A protein surface that mixes arginine and lysine with aromatic and aliphatic side chains poses a double problem for a binder. The charged groups must keep their water or find polar partners, while the nonpolar groups are best buried against something of matching shape. The target here, the addiction module toxin RelE from Candidatus Nomurabacteria, presents such a mixture across helices, strands and loops.

Target sequence: MLECKNMEIETVNKNIDDFLKNLEPTTNARTLRIIDFLSNYNYKLGLPYSRSLHDGLFELRIIGKKQVRIIYCFYNNKIYLLHGFVKKQNKIPKKDIDLAIERKNLLI

The binder is a nanobody of 120 residues, with three variable loops, CDR1, CDR2 and CDR3.

Starting sequence: EVQLVESGGGLVQPGGSLRLSCAASGFTFSDAMMAWFRQAPGKEREFVAESLMEDVAFYGASVVGRFTMSRDDSKNTVYLQMNSLRAEDTAVYYCAAATWDDNDNGYQYWGQGTLVTVSS

Residues are numbered sequentially along each chain, without an antibody numbering scheme. All structures and outcomes come from computation, and none from an experiment. Each candidate is made from the working design, the best so far, and compared with it. At the outset this is the starting nanobody, which the modelling cannot place on the target with confidence.

The first candidate carries Asn103→Leu in CDR3. With this edit, the working design is predicted to remain the better binder. A polar amide gives way to a hydrocarbon, but neither molecule has a reliable pose, so no contact can explain the decline. The edit is dropped.

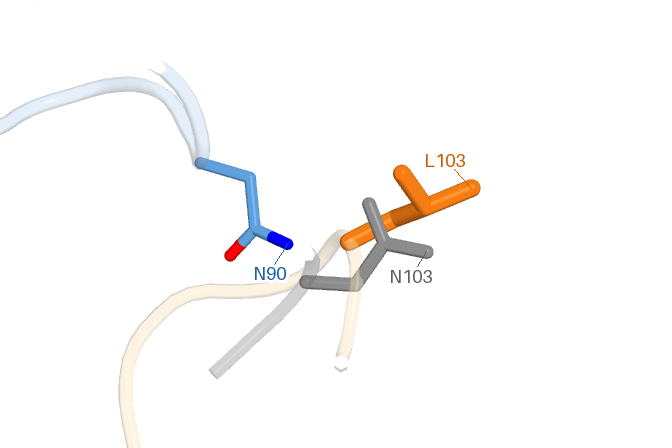
Asn103→Leu near target Asn90, with the old side chain in gray, the new one in orange and the target in blue. In every panel, a dashed line is a polar contact in that particular model; the description keeps to bonds found in a majority of the models.

Leu52→Gly + Met53→Arg, both in CDR2, is predicted to be strongly affinity-enhancing. A defined complex now appears, in which the Gly52 backbone hydrogen-bonds to target Tyr49 and Arg53 lies against target Tyr41 and Tyr49. Removing the leucine side chain may let the backbone approach, and arginine's flat guanidinium group suits aromatic rings. The two contributions cannot be separated, and both edits enter the working design.

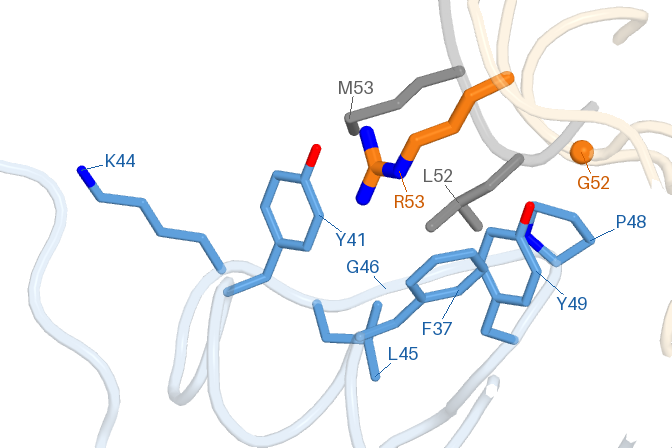
Leu52→Gly + Met53→Arg, with target Phe37, Tyr41, Pro48 and Tyr49.

For Arg53→Lys + Phe58→Gly in CDR2, the computed result is weaker binding. Lys53 trades arginine's tyrosine packing for a hydrogen bond to the backbone of target Leu47, and Gly58 loses phenylalanine's contact with target Arg33. Binder Val56 also leaves target Phe37. New contacts from binder Phe47 to target Arg30, and from binder Glu54 to both tyrosines, apparently do not compensate. The pair is discarded.

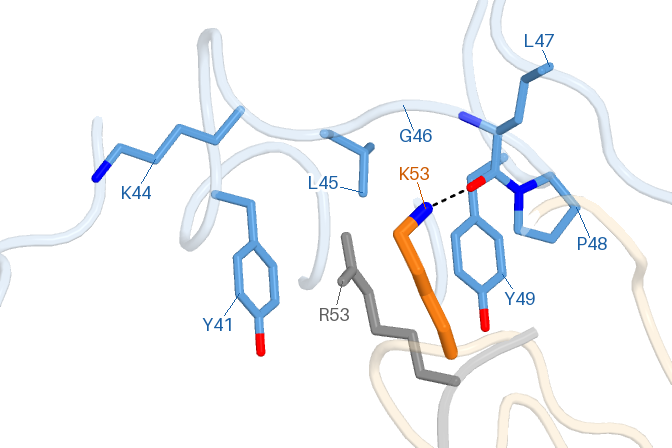
Arg53→Lys, with target Tyr41, Leu47 and Tyr49.

If Glu50→Tyr + Phe58→Tyr is applied to CDR2, the working design is expected to remain much the better binder. Glu50 forms a salt bridge with Arg30 on a target helix, and Phe58 rests on nearby Arg33; the candidate has no dependable pose. Losing the charge pair is a plausible cause, although the added hydroxyl at position 58 may contribute.

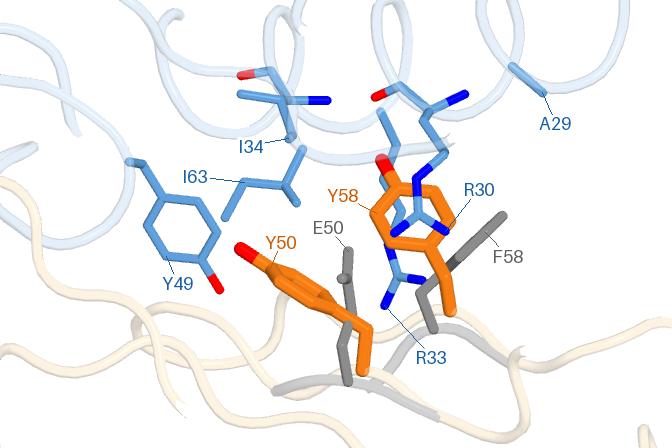
Glu50→Tyr + Phe58→Tyr laid onto the earlier pose, with target Arg30, Arg33 and Ile34.

Met33→Leu + Phe58→Gly, spanning CDR1 and CDR2, is classed as affinity-reducing in the prediction. Leu33 covers the same target residues as methionine, Pro48, Tyr49 and Ile63, whereas Gly58 only grazes target Arg33. The missing ring is the more visible loss, but branched leucine could also fit less well. Neither edit is kept.

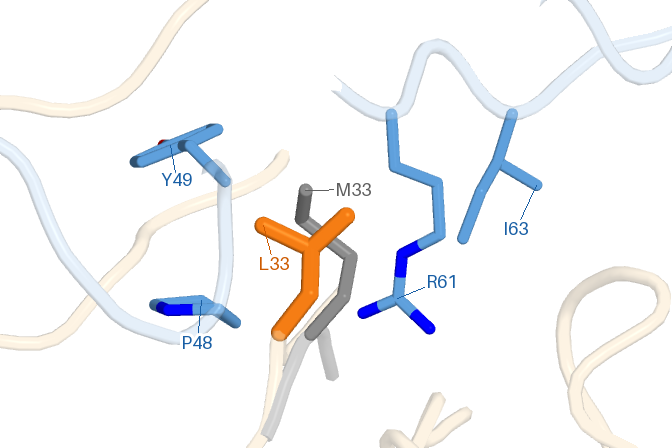
Met33→Leu, with target Pro48, Tyr49 and Ile63.

Asn103→Leu, now made in a CDR3 with a defined pose, gives weaker computed binding. Asparagine makes only marginal contact with target Asn90, while leucine packs against it. Hydrocarbon offers that polar amide no hydrogen bond, which may be why closer contact brings no benefit. Asn103 stays.

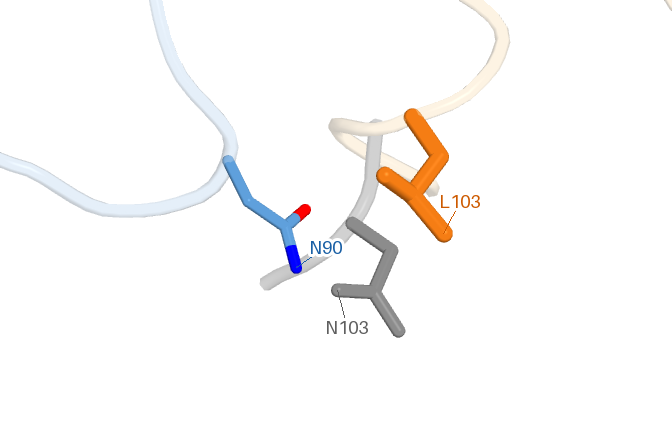
Asn103→Leu beside target Asn90.

With Asp102→Asn + Gly106→Tyr in CDR3, the working design is predicted to be roughly matched. The salt bridge from Asp102 to target Arg51 is replaced by a hydrogen bond to target Arg61. Tyr106 packs against target Ile63 and Gly64, where glycine only brushes Ile63 and Gln67. The changes may offset each other or may each matter little, and neither is adopted.

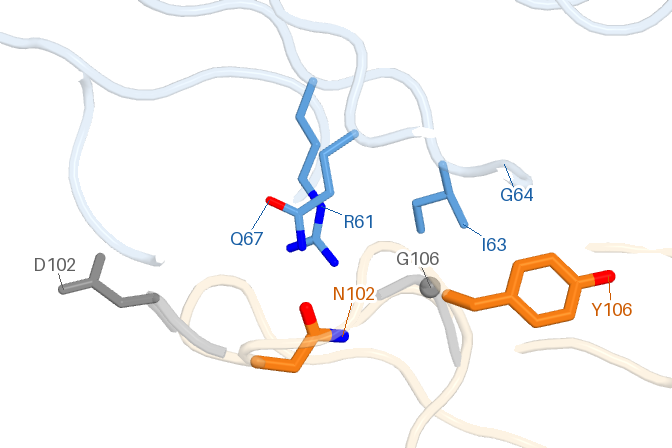
Asp102→Asn + Gly106→Tyr, with the old binder laid onto the new pose beside target Arg61, Ile63, Gly64 and Gln67.

The CDR3 edit Tyr107→Met is predicted to reduce affinity. The tyrosine ring rests on target Ile63, which methionine scarcely reaches, and a new contact between binder Phe47 and target Arg30 does not make up the difference. A broad, rigid ring seems to cover this isoleucine better than a flexible chain, so Tyr107 remains.

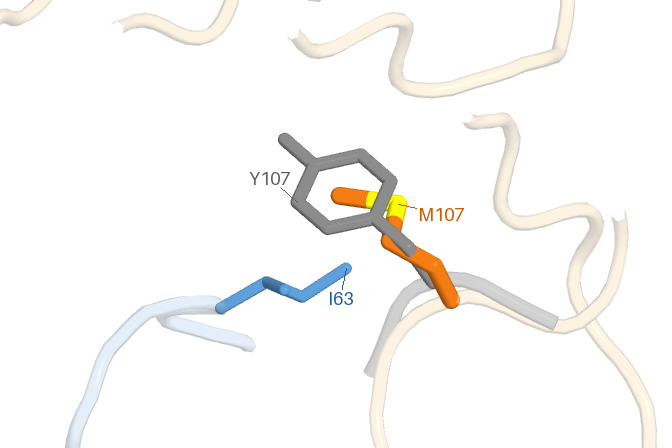
Tyr107→Met beside target Ile63.

Computed binding for Met33→Trp in CDR1 is much weaker. Tryptophan retains methionine's contacts with target Pro48, Tyr49 and Ile63, and adds a hydrogen bond to the Pro48 backbone. These contacts do not explain the loss. The indole may simply be too bulky for a space that methionine can adapt to, and the edit is rejected.

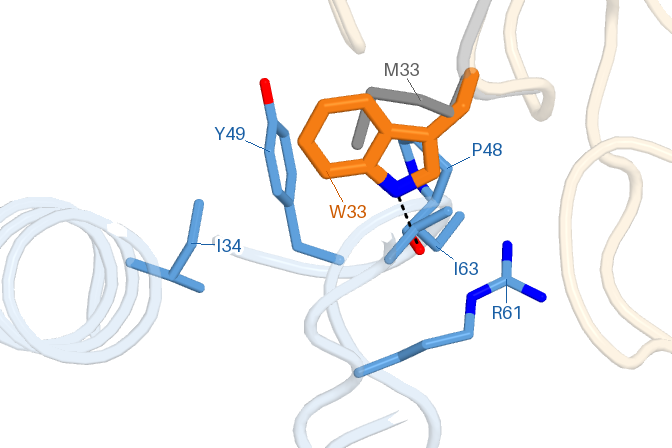
Met33→Trp, with target Pro48, Tyr49, Arg61 and Ile63.

If Phe58→Trp is made in CDR2, the working design is expected to be outperformed. Phenylalanine packs on target Arg33, and tryptophan keeps that contact while extending to Ile34 on the same helix. The larger ring system probably offers a better face to the arginine and its nonpolar surroundings. This gain belongs to a single edit, which is carried forward.

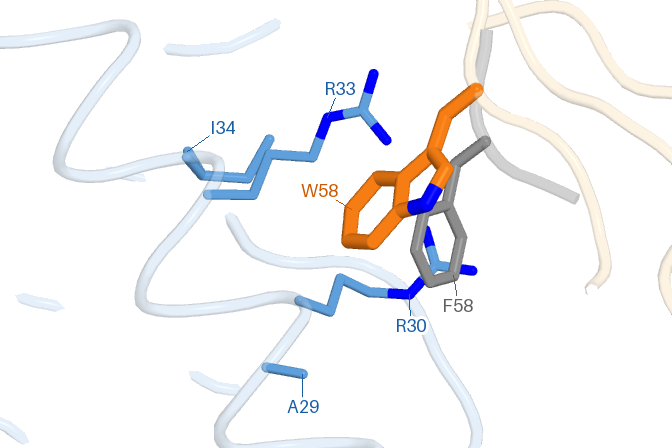
Phe58→Trp, with target Ala29, Arg30, Arg33 and Ile34.

Val56→Phe + Asp102→Ala, in CDR2 and CDR3, is predicted to be affinity-neutral. Phe56 extends valine's contact with target Phe37 to Arg33 and Tyr49, and binder Asp55 gains a hydrogen bond to target Tyr41, but Trp58 shifts from target Ile34 to Ala29. Asp102, which in this working design only skims target Lys87, Asn90 and Lys91, becomes an alanine without a steady partner. The rearrangement yields no net gain and is not retained.

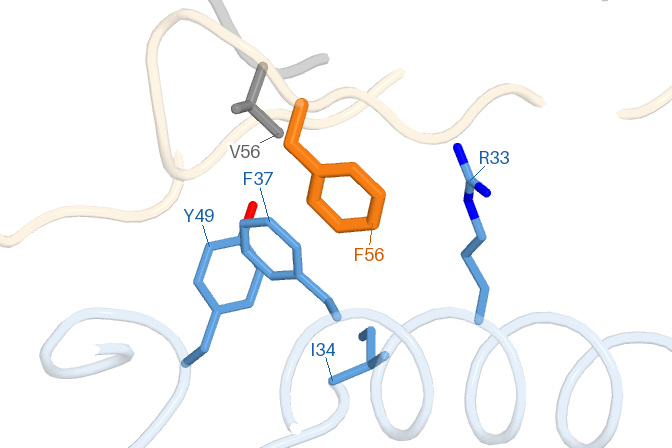
Val56→Phe, with target Arg33, Ile34, Phe37 and Tyr49.

For Asp102→Asn alone in CDR3, computed binding is essentially unaltered. The aspartate's faint contacts give way to an equally faint one with target Arg61, suggesting that this charge is dispensable. Binder Trp58 also loses target Ile34, so that particular contact is unlikely to be the whole of tryptophan's advantage. The working design keeps Asp102.

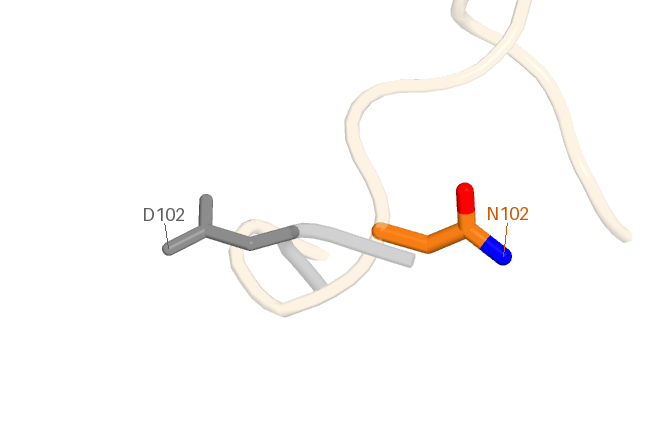
Asp102→Asn, with the old binder laid onto the new pose and no target residue close enough to be drawn.

With Arg53→Ala + Asn103→Thr, in CDR2 and CDR3, the working design is predicted to remain the better binder. Arg53 here lies against target Phe37, Tyr41 and Tyr49, whereas alanine only just reaches target Pro48. Thr103 moves closer to target Asn90 than asparagine does, and Trp58 slips off target Ile34. Uncovering the aromatic cluster is a likely cost, though the threonine may share responsibility.

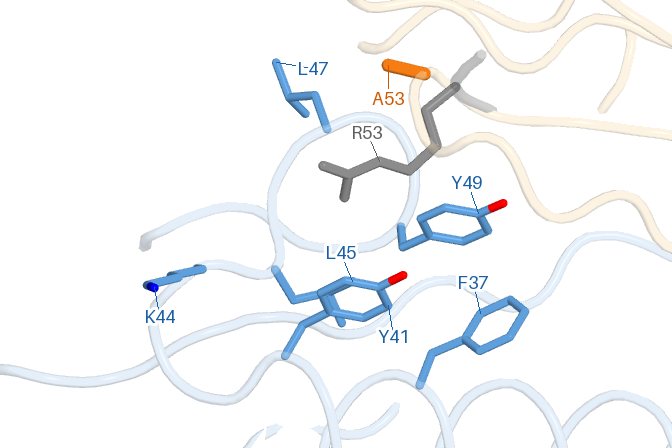
Arg53→Ala, with target Phe37, Tyr41 and Tyr49.

Trp100→His in CDR3 is predicted to be strongly affinity-reducing. Tryptophan packs against the target stretch from Leu47 to Arg51 and against Glu59 and Arg61, spanning loop and strand residues. With histidine, no convincing pose remains. The smaller, more polar ring presumably cannot fill this site, which points to Trp100 as an anchor.

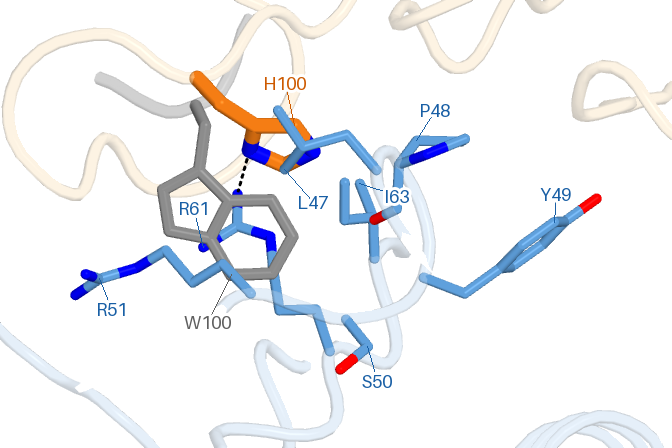
Trp100→His, with target Leu47, Pro48, Tyr49, Ser50, Arg51 and Arg61.

Computed binding for Trp58→Phe + Trp100→Tyr, in CDR2 and CDR3, is much weaker. Phe58 still meets target Arg33 and Ile34 and adds Phe37, but Tyr100 keeps only Leu47 and Arg51 of tryptophan's partners, hydrogen-bonding to the latter. Binder Arg53 trades both target tyrosines for a hydrogen bond to the Leu47 backbone, and binder Thr99 loses its backbone bond to target Arg61. Reversing the earlier gain at position 58 probably adds to the cost of a shrunken anchor. Both tryptophans stay.

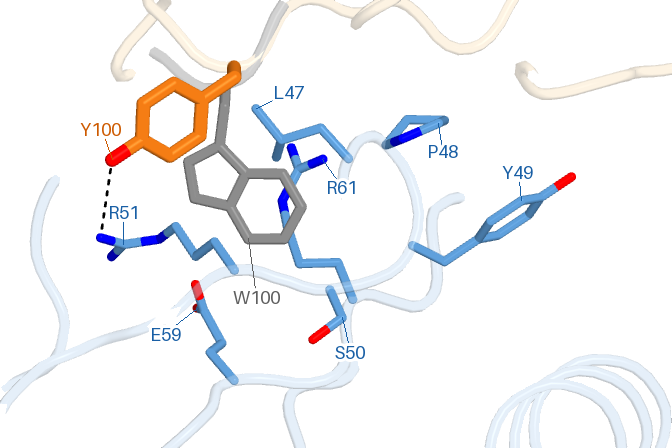
Trp100→Tyr, with target Leu47, Pro48, Arg51, Glu59 and Arg61.

If Arg53→Trp + Asn105→Leu is applied to CDR2 and CDR3, the working design is expected to be outperformed. Trp53 gives up arginine's contact with target Phe37 but keeps Tyr41 and Tyr49, adds Leu45 and Gly46, and hydrogen-bonds to the Leu47 backbone. Leu105 packs along target Gln67, Lys87, Lys88 and Gln89, where asparagine merely brushes Gln67. Indole combines a broad face with a hydrogen-bond donor, and leucine can lie on the methylene groups of long polar side chains. Either could supply the gain, and both are adopted.

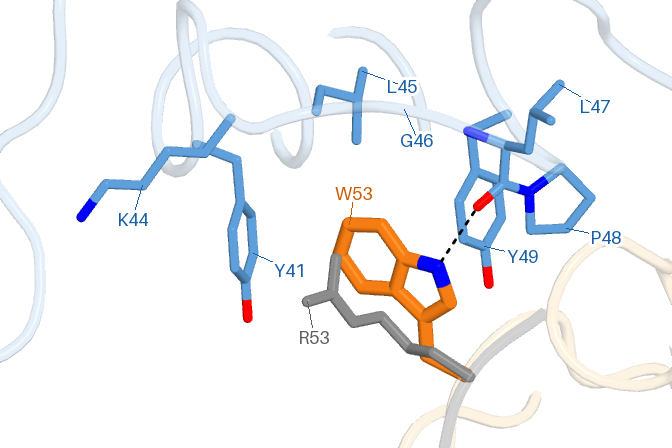
Arg53→Trp, with target Tyr41, Leu45, Gly46, Leu47 and Tyr49.

Ala32→Phe in CDR1 is classed as strongly affinity-reducing in the prediction. Alanine sits at the edge of contact with target Pro48, and with phenylalanine the complex can no longer be placed reliably. The ring may crowd the target loop or disturb CDR1 itself. Ala32 is retained.

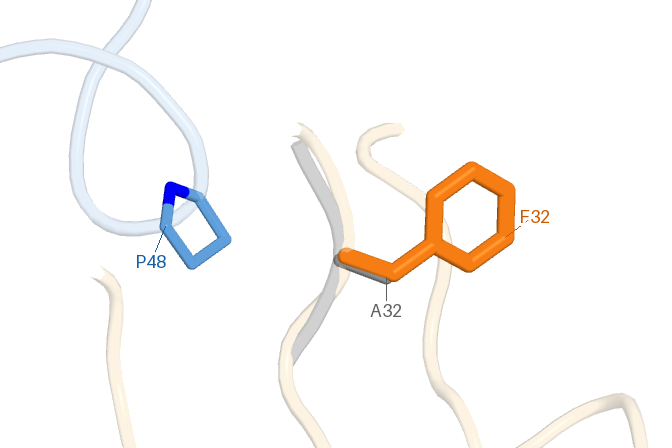
Ala32→Phe laid onto the earlier pose beside target Pro48.

For Glu50→Arg + Gly52→Tyr in CDR2, computed binding is much weaker. The salt bridge to target Arg30 and the backbone bond to target Tyr49 give way to an uncertain pose. Arg50 would set like charges together, and Tyr52 would put bulk where the backbone approaches closely. Either could be enough, and the pair is discarded.

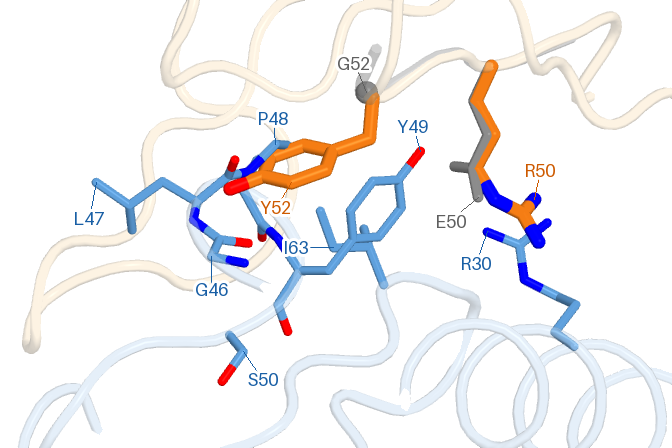
Glu50→Arg + Gly52→Tyr laid onto the earlier pose, with target Arg30, Pro48 and Tyr49.

With Glu50→Asn + Gly52→His at the same CDR2 positions, the working design is predicted to remain far the better binder. Again a defined pose is lost, along with the Arg30 and Tyr49 interactions. Asparagine is neutral, so charge repulsion from position 50 is not needed for this outcome. A missing salt bridge, crowding at position 52, or both could account for it.

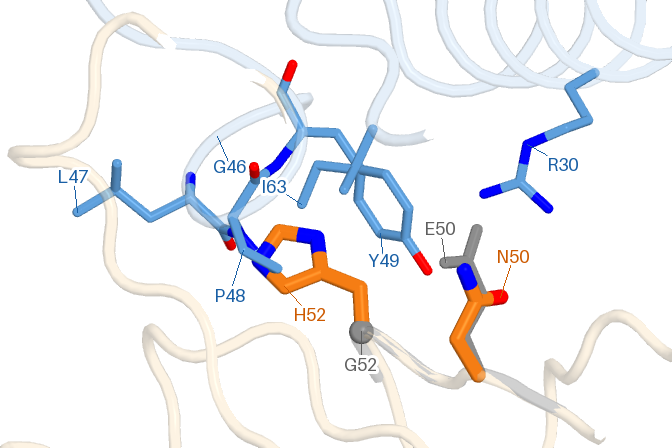
Glu50→Asn + Gly52→His laid onto the earlier pose, with target Arg30, Pro48 and Tyr49.

The best design overall therefore differs from the start by Leu52→Gly + Met53→Trp + Phe58→Trp + Asn105→Leu. It is predicted to bind far better than the starting nanobody, through a confidently modelled interface.

Final sequence: EVQLVESGGGLVQPGGSLRLSCAASGFTFSDAMMAWFRQAPGKEREFVAESGWEDVAWYGASVVGRFTMSRDDSKNTVYLQMNSLRAEDTAVYYCAAATWDDNDLGYQYWGQGTLVTVSS

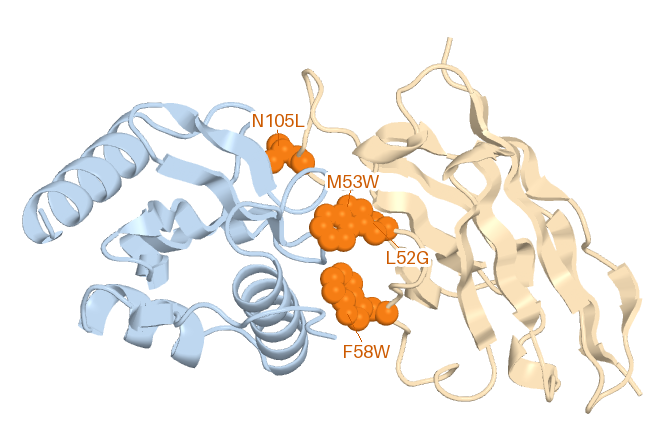
The whole final complex, with the target in pale blue, the binder in pale orange and the side chains that differ from the start as orange spheres.

The predictions favor a binder that surrounds the target loop at Leu47, Pro48 and Tyr49 with well-fitted, largely nonpolar side chains. Tryptophan is preferred at binder position 100, between that loop and the target strands, and at 58, against the helix bearing Arg33, Ile34 and Phe37. Tryptophan at 53, on target Tyr41 and Tyr49, is favored together with leucine at 105, along target Lys87 to Gln89. Flexible Met33 and aromatic Tyr107 cover target Ile63, while Ala32 and Gly52 appear to need to stay small.

The modelled polar contacts favor keeping Glu50 opposite target Arg30, although that glutamate is never changed alone. Binder Asp104 pairs with target Arg69 and Lys87 despite lying near the like-charged Glu59, but its importance is untested. Position 102 appears tolerant. The predictions argue against smaller rings at 100, stripping the side chains from 53 or 58, bulky rings at 32, 33 or 52, and leucine at 103. On this target, added contact appears useful only where the side chain suits the space and chemistry around it.